# A minibinder for a four-helix bundle copper-binding protein

The surface covered by this binder is mostly helical, with acidic and basic side chains set among small and branched hydrophobic ones. It belongs to a four-helix bundle copper-binding protein from Christiangramia forsetii.

Target sequence: MRNEKLITALGNCINHCNYCADACLGEDDVQKMVKCIRLDRICAEACAALNQILAVDGAEVTGLVKYCKEICRKCADECSKHETQHCKDCAKACEECERACEEFLA

Starting binder, 79 residues: MSEEEFEAFLGAQLSNIKRYIETAKPKLEDKGLSKEQIKELFEEIAEDLGVILFFVADDDEDVEIVEERVKEVIEEKLS

This is the structural model for those sequences.
């Protein structure tokens, strides 16, 4: 599959970010999780948009890949501040996705 | 992207945000967030969605229309 490495990383990131955002809503102190929820949702949406467009041959994606790289970094940094498993897993998925974006841009 | 493809994409995004608000709003309220805090969260998400759509849309005017339509959905669901 064309761009399989990046497409796979985006899909994993989408899944972890969506799961993490929902899991944060169930935490006792949701107020502390608001920034994580926001970044999770935006990261998932950006990755989903890129993933959909990457399936179309000949599409220009450089700007969106750069944006996804930046959002994945921000989401990973925010999720890393929290000790819950869903945040740890999400941070790792976002770091892997950021690296996949970086490799695509190289 | 063709105009038809863009409208389908936009419709899906509006549907997604509607469903997310319906699911998340009661959970956030149950955890004690104020109406203002909840509105701010969704408005920030909507603004970032507008940025994503900038990379998909061919015209800056389309981005502004999307942002306004998303804000209208948020106002409707949070009223």
């Amino acid at each position: 599959m064309r761009n399989e490495k990046l497409i796979t990383a985006l899909g994993n990131c989408i899944n972890h970010c969506n799961y993490c955002a929902d899991a944060c809503l169930g935490e006792d102190d949701v107020q502390k999780m608001v920034k994580c929820i926001r970044l999770d949702r935006i990261c998932a949406e950006a990755c989903a948009a890129l993933n959909q467009i990457l399936a179309v041959d000949g599409a220009e994606v450089t700007g969106l890949v750069k944006y996804c790289k930046e959002i994945c970094r921000k989401c990973a940094d925010e999720c890393s501040k929290h000790e819950t498993q869903h945040c740890k897993d999400c941070a790792k998925a976002c770091e892997e996705c950021e690296r996949a974006c970086e490799e695509f841009l190289a | 992207m063709s105009e038809e493809e863009f409208e389908a994409f936009l419709g899906a995004q509006l549907s997604n945000i509607k469903r997310y608000i319906e699911t998340a709003k009661p959970k956030l309220e149950d955890k004690g967030l104020s109406k203002e805090q909840i509105k701010e969260l969704f408005e920030e998400i909507a603004e970032d969605l507008g940025v994503i759509l900038f990379f998909v849309a061919d015209d800056d005017e389309d981005v502004e229309i999307v942002e306004e339509r998303v804000k209208e959905v948020i106002e409707e669901k949070l009223s």

The binder's first helix reaches from the target's Q52 past R41 to D22 and L25. A loop meets the target's V30 and Q31, and the second helix runs back past R38 and I42 to L64 and Y67.

All structures and outcomes here come from prediction, not measurement, and real binding may differ. Each round makes substitutions in the incumbent, the best design so far, and is judged against it.

## Round 1: F55->Q

F55->Q is predicted to be advantageous. In the binder's second helix, phenylalanine lies against the target's G63, L64 and Y67. Glutamine keeps G63 and L64, while the binder's M1 picks up the target's I53. The site apparently needs no aromatic ring, and may suit a flexible side chain with a neutral polar tip. Q55 is carried forward.

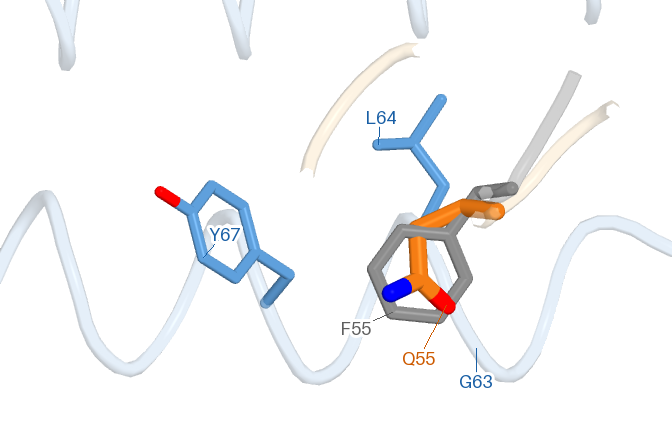
F55->Q beside the target's G63, L64 and Y67, with the old side chain gray, the new one orange and target residues blue. Only one of the repeated predictions is pictured each time, with dashes for its possible hydrogen bonds; the description keeps to bonds found in a majority of the models.

## Round 2: L33->M

The loop substitution L33->M is predicted to be neutral. Leucine touches the target's V30 and Q31, whereas methionine touches V30 and V34. One hydrophobic side chain seems to cover this patch about as well as the other, and L33 stays.

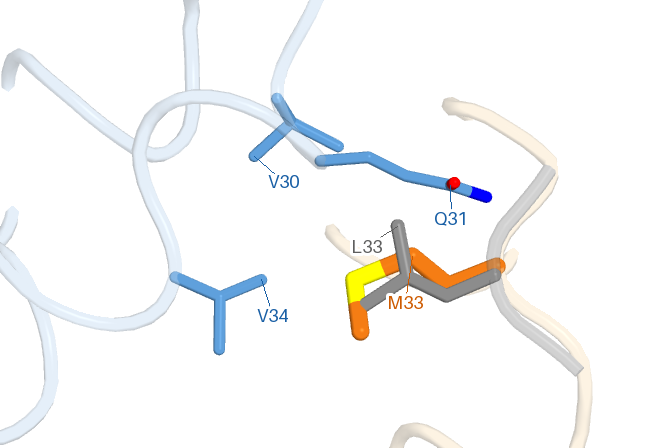
L33->M with the target's V30, Q31 and V34.

## Round 3: Q13->R

Q13->R is expected to help greatly. Glutamine, in the first helix, offers a hydrogen bond to the target's Q52. Arginine preserves it, rests against the target's A49 and forms a salt bridge with E45. Its length probably lets it cover a small hydrophobic residue while delivering positive charge to an acidic one. R13 joins the incumbent.

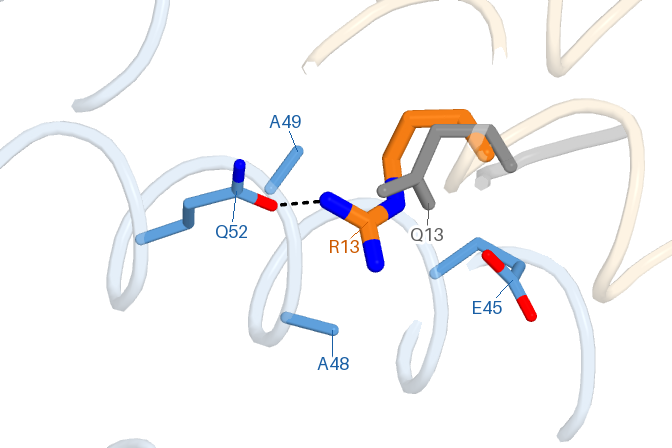
Q13->R with the target's E45, A48, A49 and Q52.

## Round 4: E7->V

E7->V is predicted to be deleterious. Neither residue at this first-helix position makes lasting contact with the target. Elsewhere the binder's Y20 gains the target's L25 and I37, and its A24 gains L25, so the contacts do not explain the setback. Valine's weaker preference for helices is one possible cause. E7 is retained.

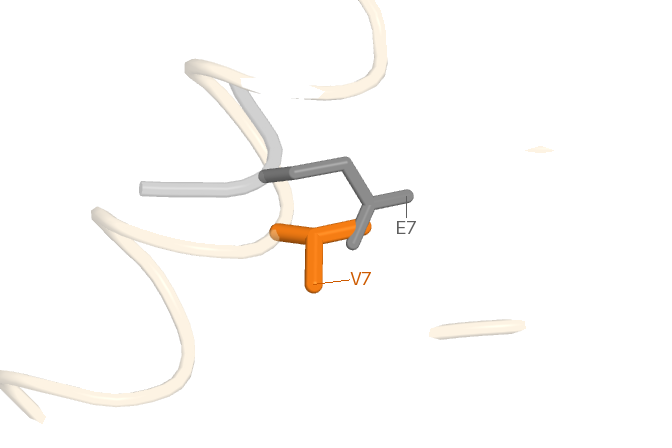
E7->V, with no target residue near enough to be drawn.

## Round 5: R13->A/N16->L/Y20->F

Together, R13->A/N16->L/Y20->F are predicted to be severely damaging. Alanine only grazes the target's E45, giving up arginine's salt bridge and its hold on A49 and Q52. L16 meets E45 more fully than asparagine does, and F20 adds the target's I37 to R41, but the binder's F9 loses Q52 and I53. Given round 3, removing arginine is the likeliest cause, although it is not isolated here. The set is discarded.

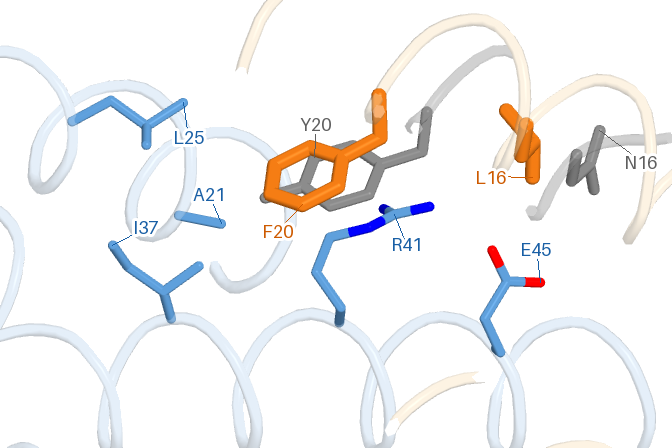
Y20->F and N16->L with the target's A21, L25, I37, R41 and E45.

## Round 6: Q55->D

Q55->D is expected to hurt badly. In the incumbent's current model, glutamine reaches the target's G63, L64 and Y67, all of which aspartate merely brushes. A shorter, charged side chain probably covers this uncharged patch poorly and is costly to strip of water. New contacts from the binder's Y20 to the target's A21, L25 and I37 do not compensate, and Q55 remains.

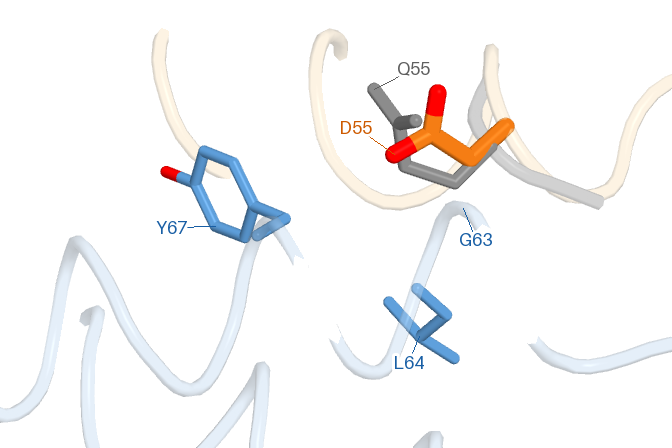
Q55->D with the target's G63, L64 and Y67.

## Round 7: L41->E/I52->W/Q55->G

The prediction for L41->E/I52->W/Q55->G is strongly deleterious. In the incumbent's second helix, L41 covers the target's V34 and R38, I52 covers E45, A46 and Y67, and Q55 lies by G63, L64 and Y67. The variant cannot be placed reliably on the target, so its contacts are unknown. Added charge, a bulky ring and a helix-loosening glycine could each contribute. None is kept.

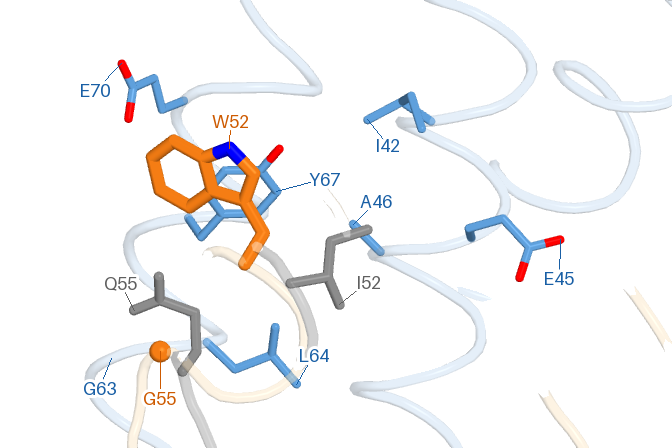
I52->W and Q55->G, laid onto the earlier design's pose, with the target's I42, E45, A46, G63, L64, Y67 and E70.

## Round 8: K27->R

K27->R is predicted to be tolerated, with no clear gain. Near the end of the first helix, either residue forms a salt bridge with the target's D22 and leans on L25, as suits a long chain with a positive tip. The binder's R13 loses its bridge to the target's E45 in this model. The incumbent keeps K27.

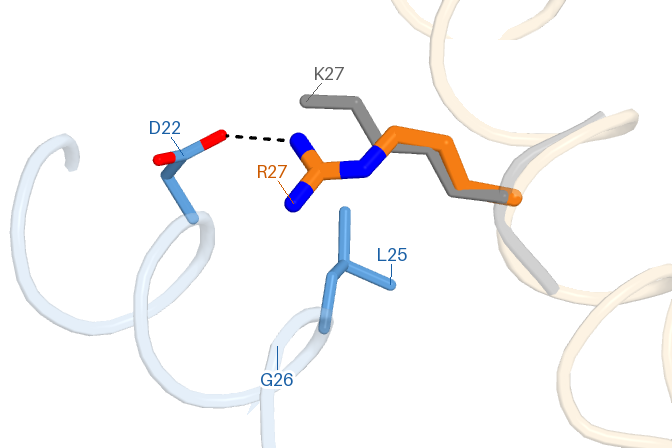
K27->R with the target's D22, L25 and G26.

## Round 9: I17->H/I45->Q/I52->F

I17->H/I45->Q/I52->F is expected to hurt considerably. H17 loses isoleucine's contact with the target's E45, and Q45 only skims the surface where isoleucine meets R38 and I42. F52 spreads onto the target's I42, A49 and L64 but leaves E45, while the binder's R13 loses A49 and Q52. The larger ring may shift the binder, or the polar replacements may weaken its hydrophobic face. All three isoleucines stay.

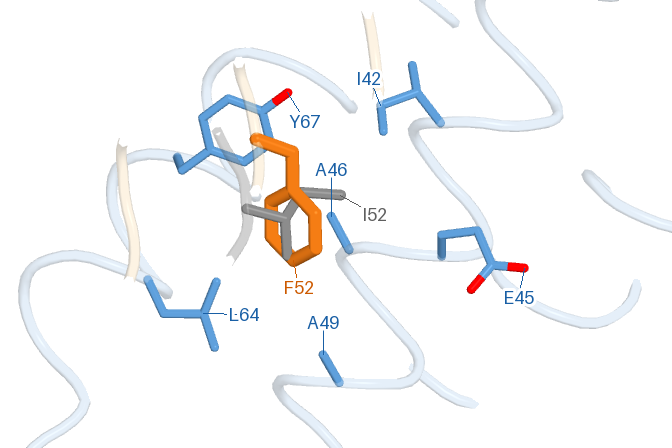
I52->F with the target's I42, E45, A46, A49, L64 and Y67.

## Round 10: F9->V/K31->L/I45->V

F9->V/K31->L/I45->V is predicted to be highly damaging. In the incumbent, F9 covers the target's A49, Q52 and I53, and I45 covers R38 and I42. The binder's K31 lies against the target's G26 and V30 and donates a hydrogen bond to the backbone of E27, which a leucine side chain cannot do. No trustworthy arrangement emerges for the variant, so the blame cannot be divided. The incumbent stands.

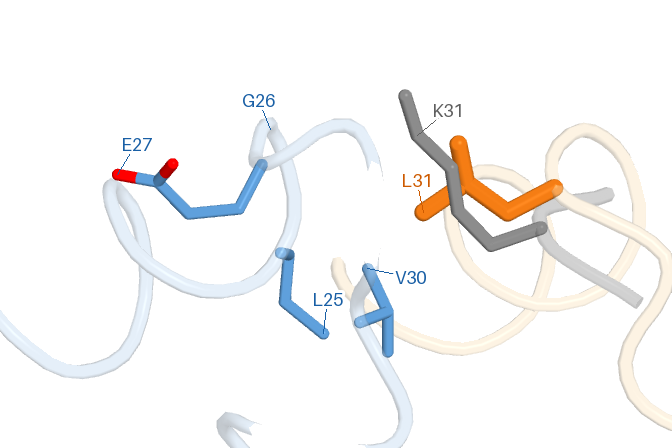
K31->L with the target's L25, G26, E27 and V30.

## Round 11: Q37->K/E44->K/I45->P

A strongly deleterious effect is predicted for Q37->K/E44->K/I45->P. K37 forfeits glutamine's hydrogen bond to the target's Q31. K44 puts positive charge beside the target's R38, where glutamate makes a salt bridge. P45 keeps R38 but loses I42, and proline tends to disrupt a helix. Any of these could outweigh the packing gained elsewhere on the target's L25 and I37, and the set is dropped.

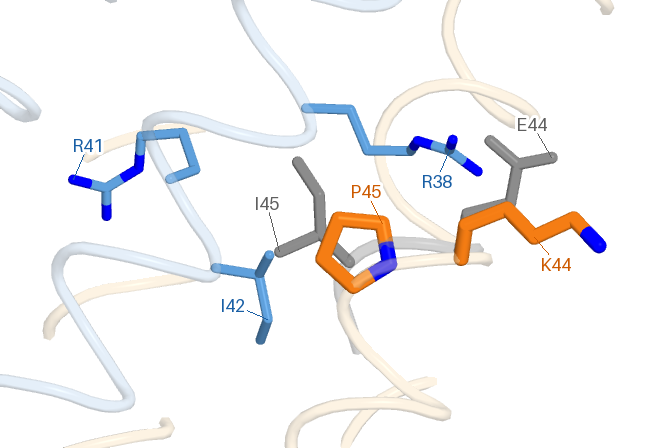
I45->P and E44->K with the target's R38, R41 and I42.

## Round 12: Y20->F

On its own, Y20->F is predicted to be beneficial. Tyrosine rests on the target's R41, and phenylalanine reaches L25 as well. The binder's R13 and N16 also settle against the target's E45, with N16 forming a hydrogen bond. Without its hydroxyl, the ring may fit this partly hydrophobic surface more comfortably. F20 is adopted, which suggests that the trouble in round 5 lies with its companions.

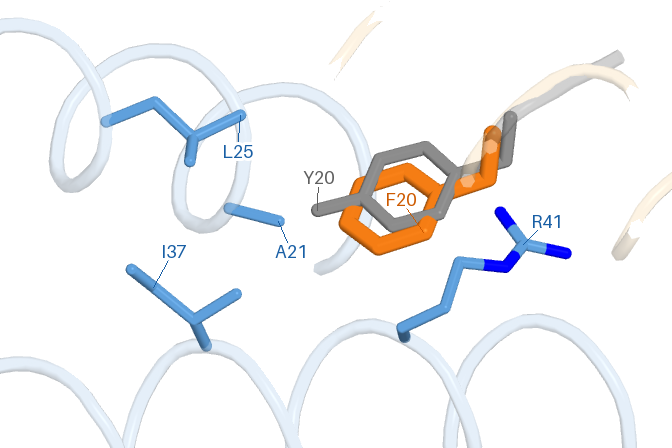
Y20->F with the target's A21, L25, I37 and R41.

## Round 13: F9->V/A12->D/N16->S

F9->V/A12->D/N16->S is expected to help. V9 keeps the target's A49 and Q52 but releases I53. D12 makes a hydrogen bond to Q52 where alanine has no steady partner, and S16 bonds to the target's R41 as well as E45. Elsewhere the binder's R13 gains the target's A48, and its M1 loses I53. The added polar pairing may explain the gain, though no substitution can be credited alone. All three enter the incumbent.

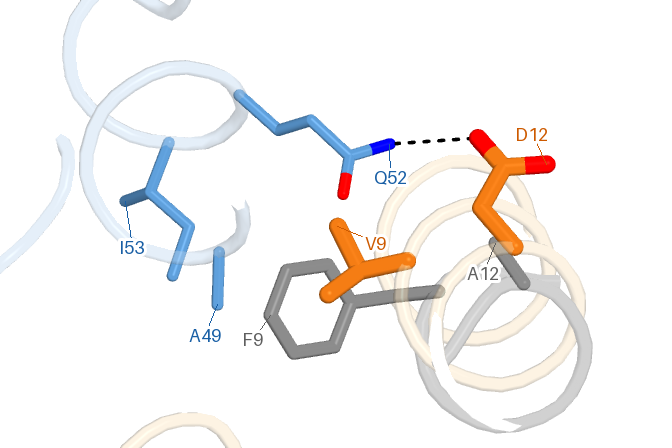
F9->V and A12->D with the target's A49, Q52 and I53.

## Round 14: I17->M

I17->M is predicted to be neutral. Isoleucine sits against the target's E45, while methionine makes only glancing contact with R41 and E45. The binder's D12 draws closer to the target's Q52. Close packing from position 17 therefore seems dispensable, at least with another hydrophobic residue there. I17 stays.

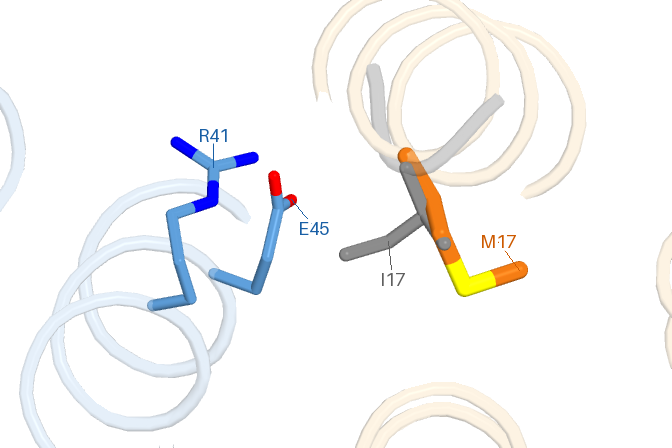
I17->M with the target's R41 and E45.

## Round 15: V9->I/A24->L/I45->F

V9->I/A24->L/I45->F is predicted to be very damaging. I9 trades the target's A49 for I53, L24 meets L25 just as alanine does, and F45 moves from R38 to R41 and I42. Meanwhile the binder's F20 loses the target's L25, and its K31 loses the hydrogen bond to the E27 backbone. Each substitution adds bulk, so together they may crowd the first helix out of position. None is carried forward.

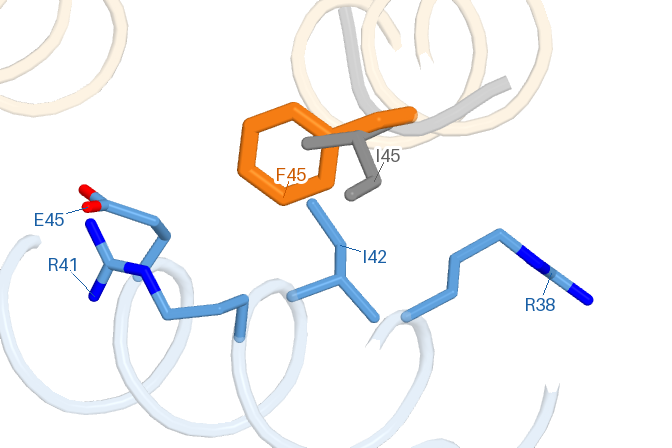
I45->F with the target's R38, R41, I42 and E45.

## Round 16: K27->R

Applied to the present incumbent, K27->R is again expected neither to help nor to hurt. Arginine retains the salt bridge to the target's D22 and the contact with L25, and adds a hydrogen bond to the D22 backbone. The binder's I45 also gains the target's I42. Lysine evidently supplies what matters here, and it remains.

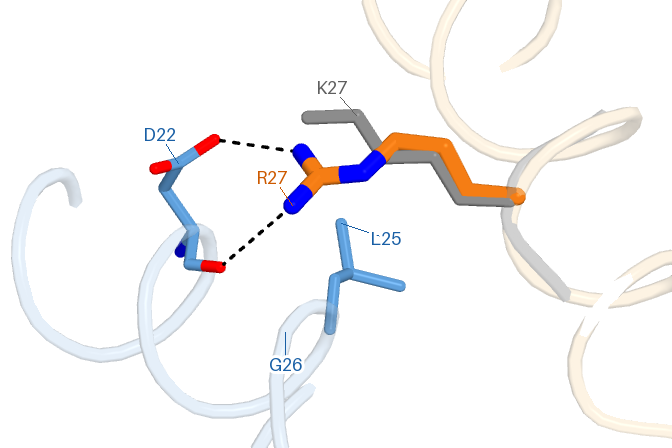
K27->R with the target's D22, L25 and G26.

## Round 17: E5->A/Q37->E/D48->N

E5->A/Q37->E/D48->N is predicted to be advantageous. A5 largely lets go of the target's V56, while E37 forms a hydrogen bond with Q31, which glutamine only grazes in the incumbent. N48 stays against the target's I42 and exchanges aspartate's salt bridge with R38 for a hydrogen bond to Y67. The binder's M1 and V9 both regain the target's I53. A neutral amide may suit the hydrophobic surroundings of position 48, but its share is not isolated. The whole set is adopted.

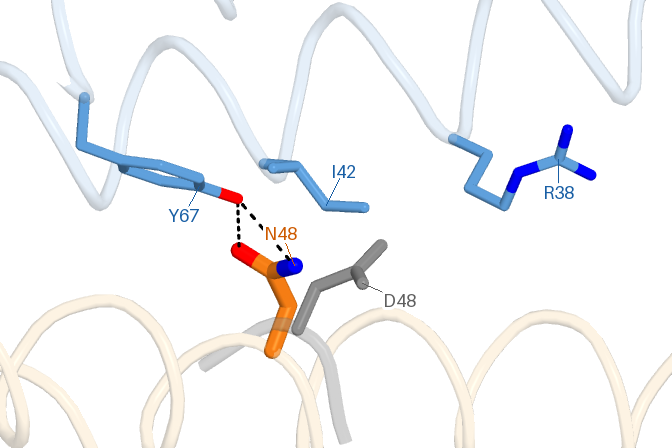
D48->N with the target's R38, I42 and Y67.

## Round 18: N48->L/I52->V/Q55->Y

N48->L/I52->V/Q55->Y is expected to hurt substantially. L48 spreads over the target's I42, E45, A46 and Y67 but cannot keep asparagine's hydrogen bond. V52 swaps E45 for L64, and Y55 meets the same residues as glutamine. The binder's L33 loses the target's V30, and its V56 loses L64. The lost hydrogen bond may matter, and a ring at position 55 also trails glutamine in round 1. The incumbent is unchanged.

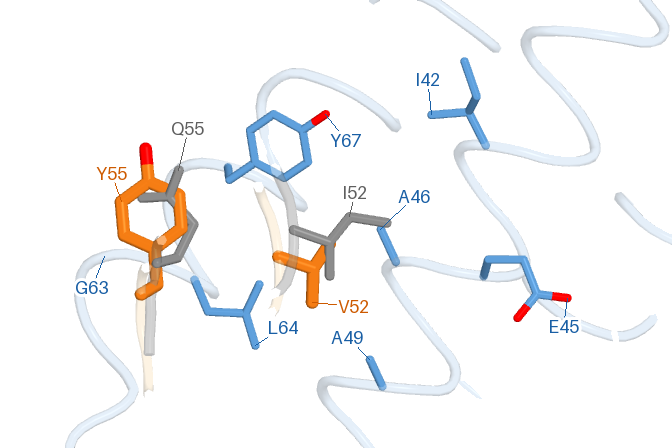
I52->V and Q55->Y with the target's I42, E45, A46, A49, G63, L64 and Y67.

## Round 19: G11->N

G11->N is predicted to be tolerated, without benefit. Neither glycine nor asparagine at this first-helix position engages the target steadily, which fits the lack of effect. G11 is retained.

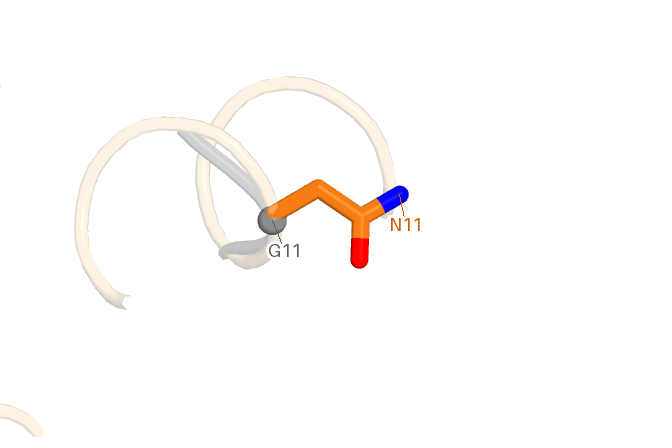
G11->N, with no target residue close enough to be shown.

## The resulting design

The best design overall comes from round 17 and carries E5->A/F9->V/A12->D/Q13->R/N16->S/Y20->F/Q37->E/D48->N/F55->Q. It is predicted to be far better than the starting binder, and its interface is modelled with confidence.

Final sequence: MSEEAFEAVLGDRLSSIKRFIETAKPKLEDKGLSKEEIKELFEEIAENLGVILFQVADDDEDVEIVEERVKEVIEEKLS

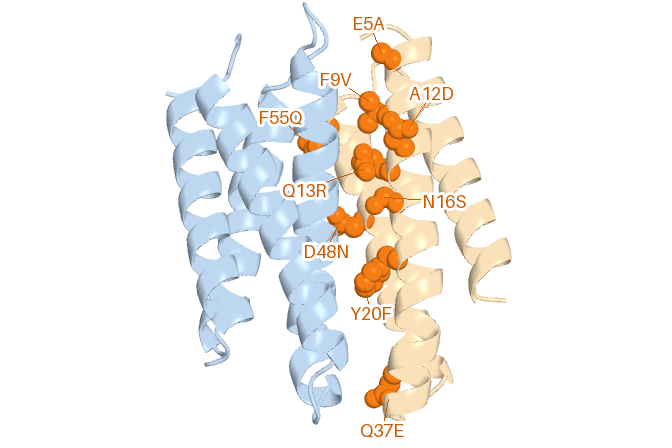
The whole final complex, with the target pale blue, the binder pale orange and side chains that differ from the start as orange spheres.

## What this target wants from a binder

Along the binder's first helix, the predictions favor arginine at position 13, spanning the target's E45, A49 and Q52, and phenylalanine at 20, over L25, I37 and R41. Short polar residues at 12 and 16 are favored as a group with valine at 9. Position 27 takes either lysine or arginine opposite the target's D22, and loop position 33 takes leucine or methionine beside V30.

Along the second helix, they favor glutamine at 55, against the target's G63, L64 and Y67. The best design also pairs E37 with the target's Q31, E44 with R38 and N48 with Y67. The binder's I45 and I52 appear worth preserving, since every variant replacing either fares much worse, though always with other substitutions present.

The predictions argue against aspartate at binder position 55 and valine at 7 and, less directly, against positive charge facing the target's R38, proline or glycine within the second helix, and several bulkier residues at once. They favor well-matched size and polar pairing over simply touching more of the target.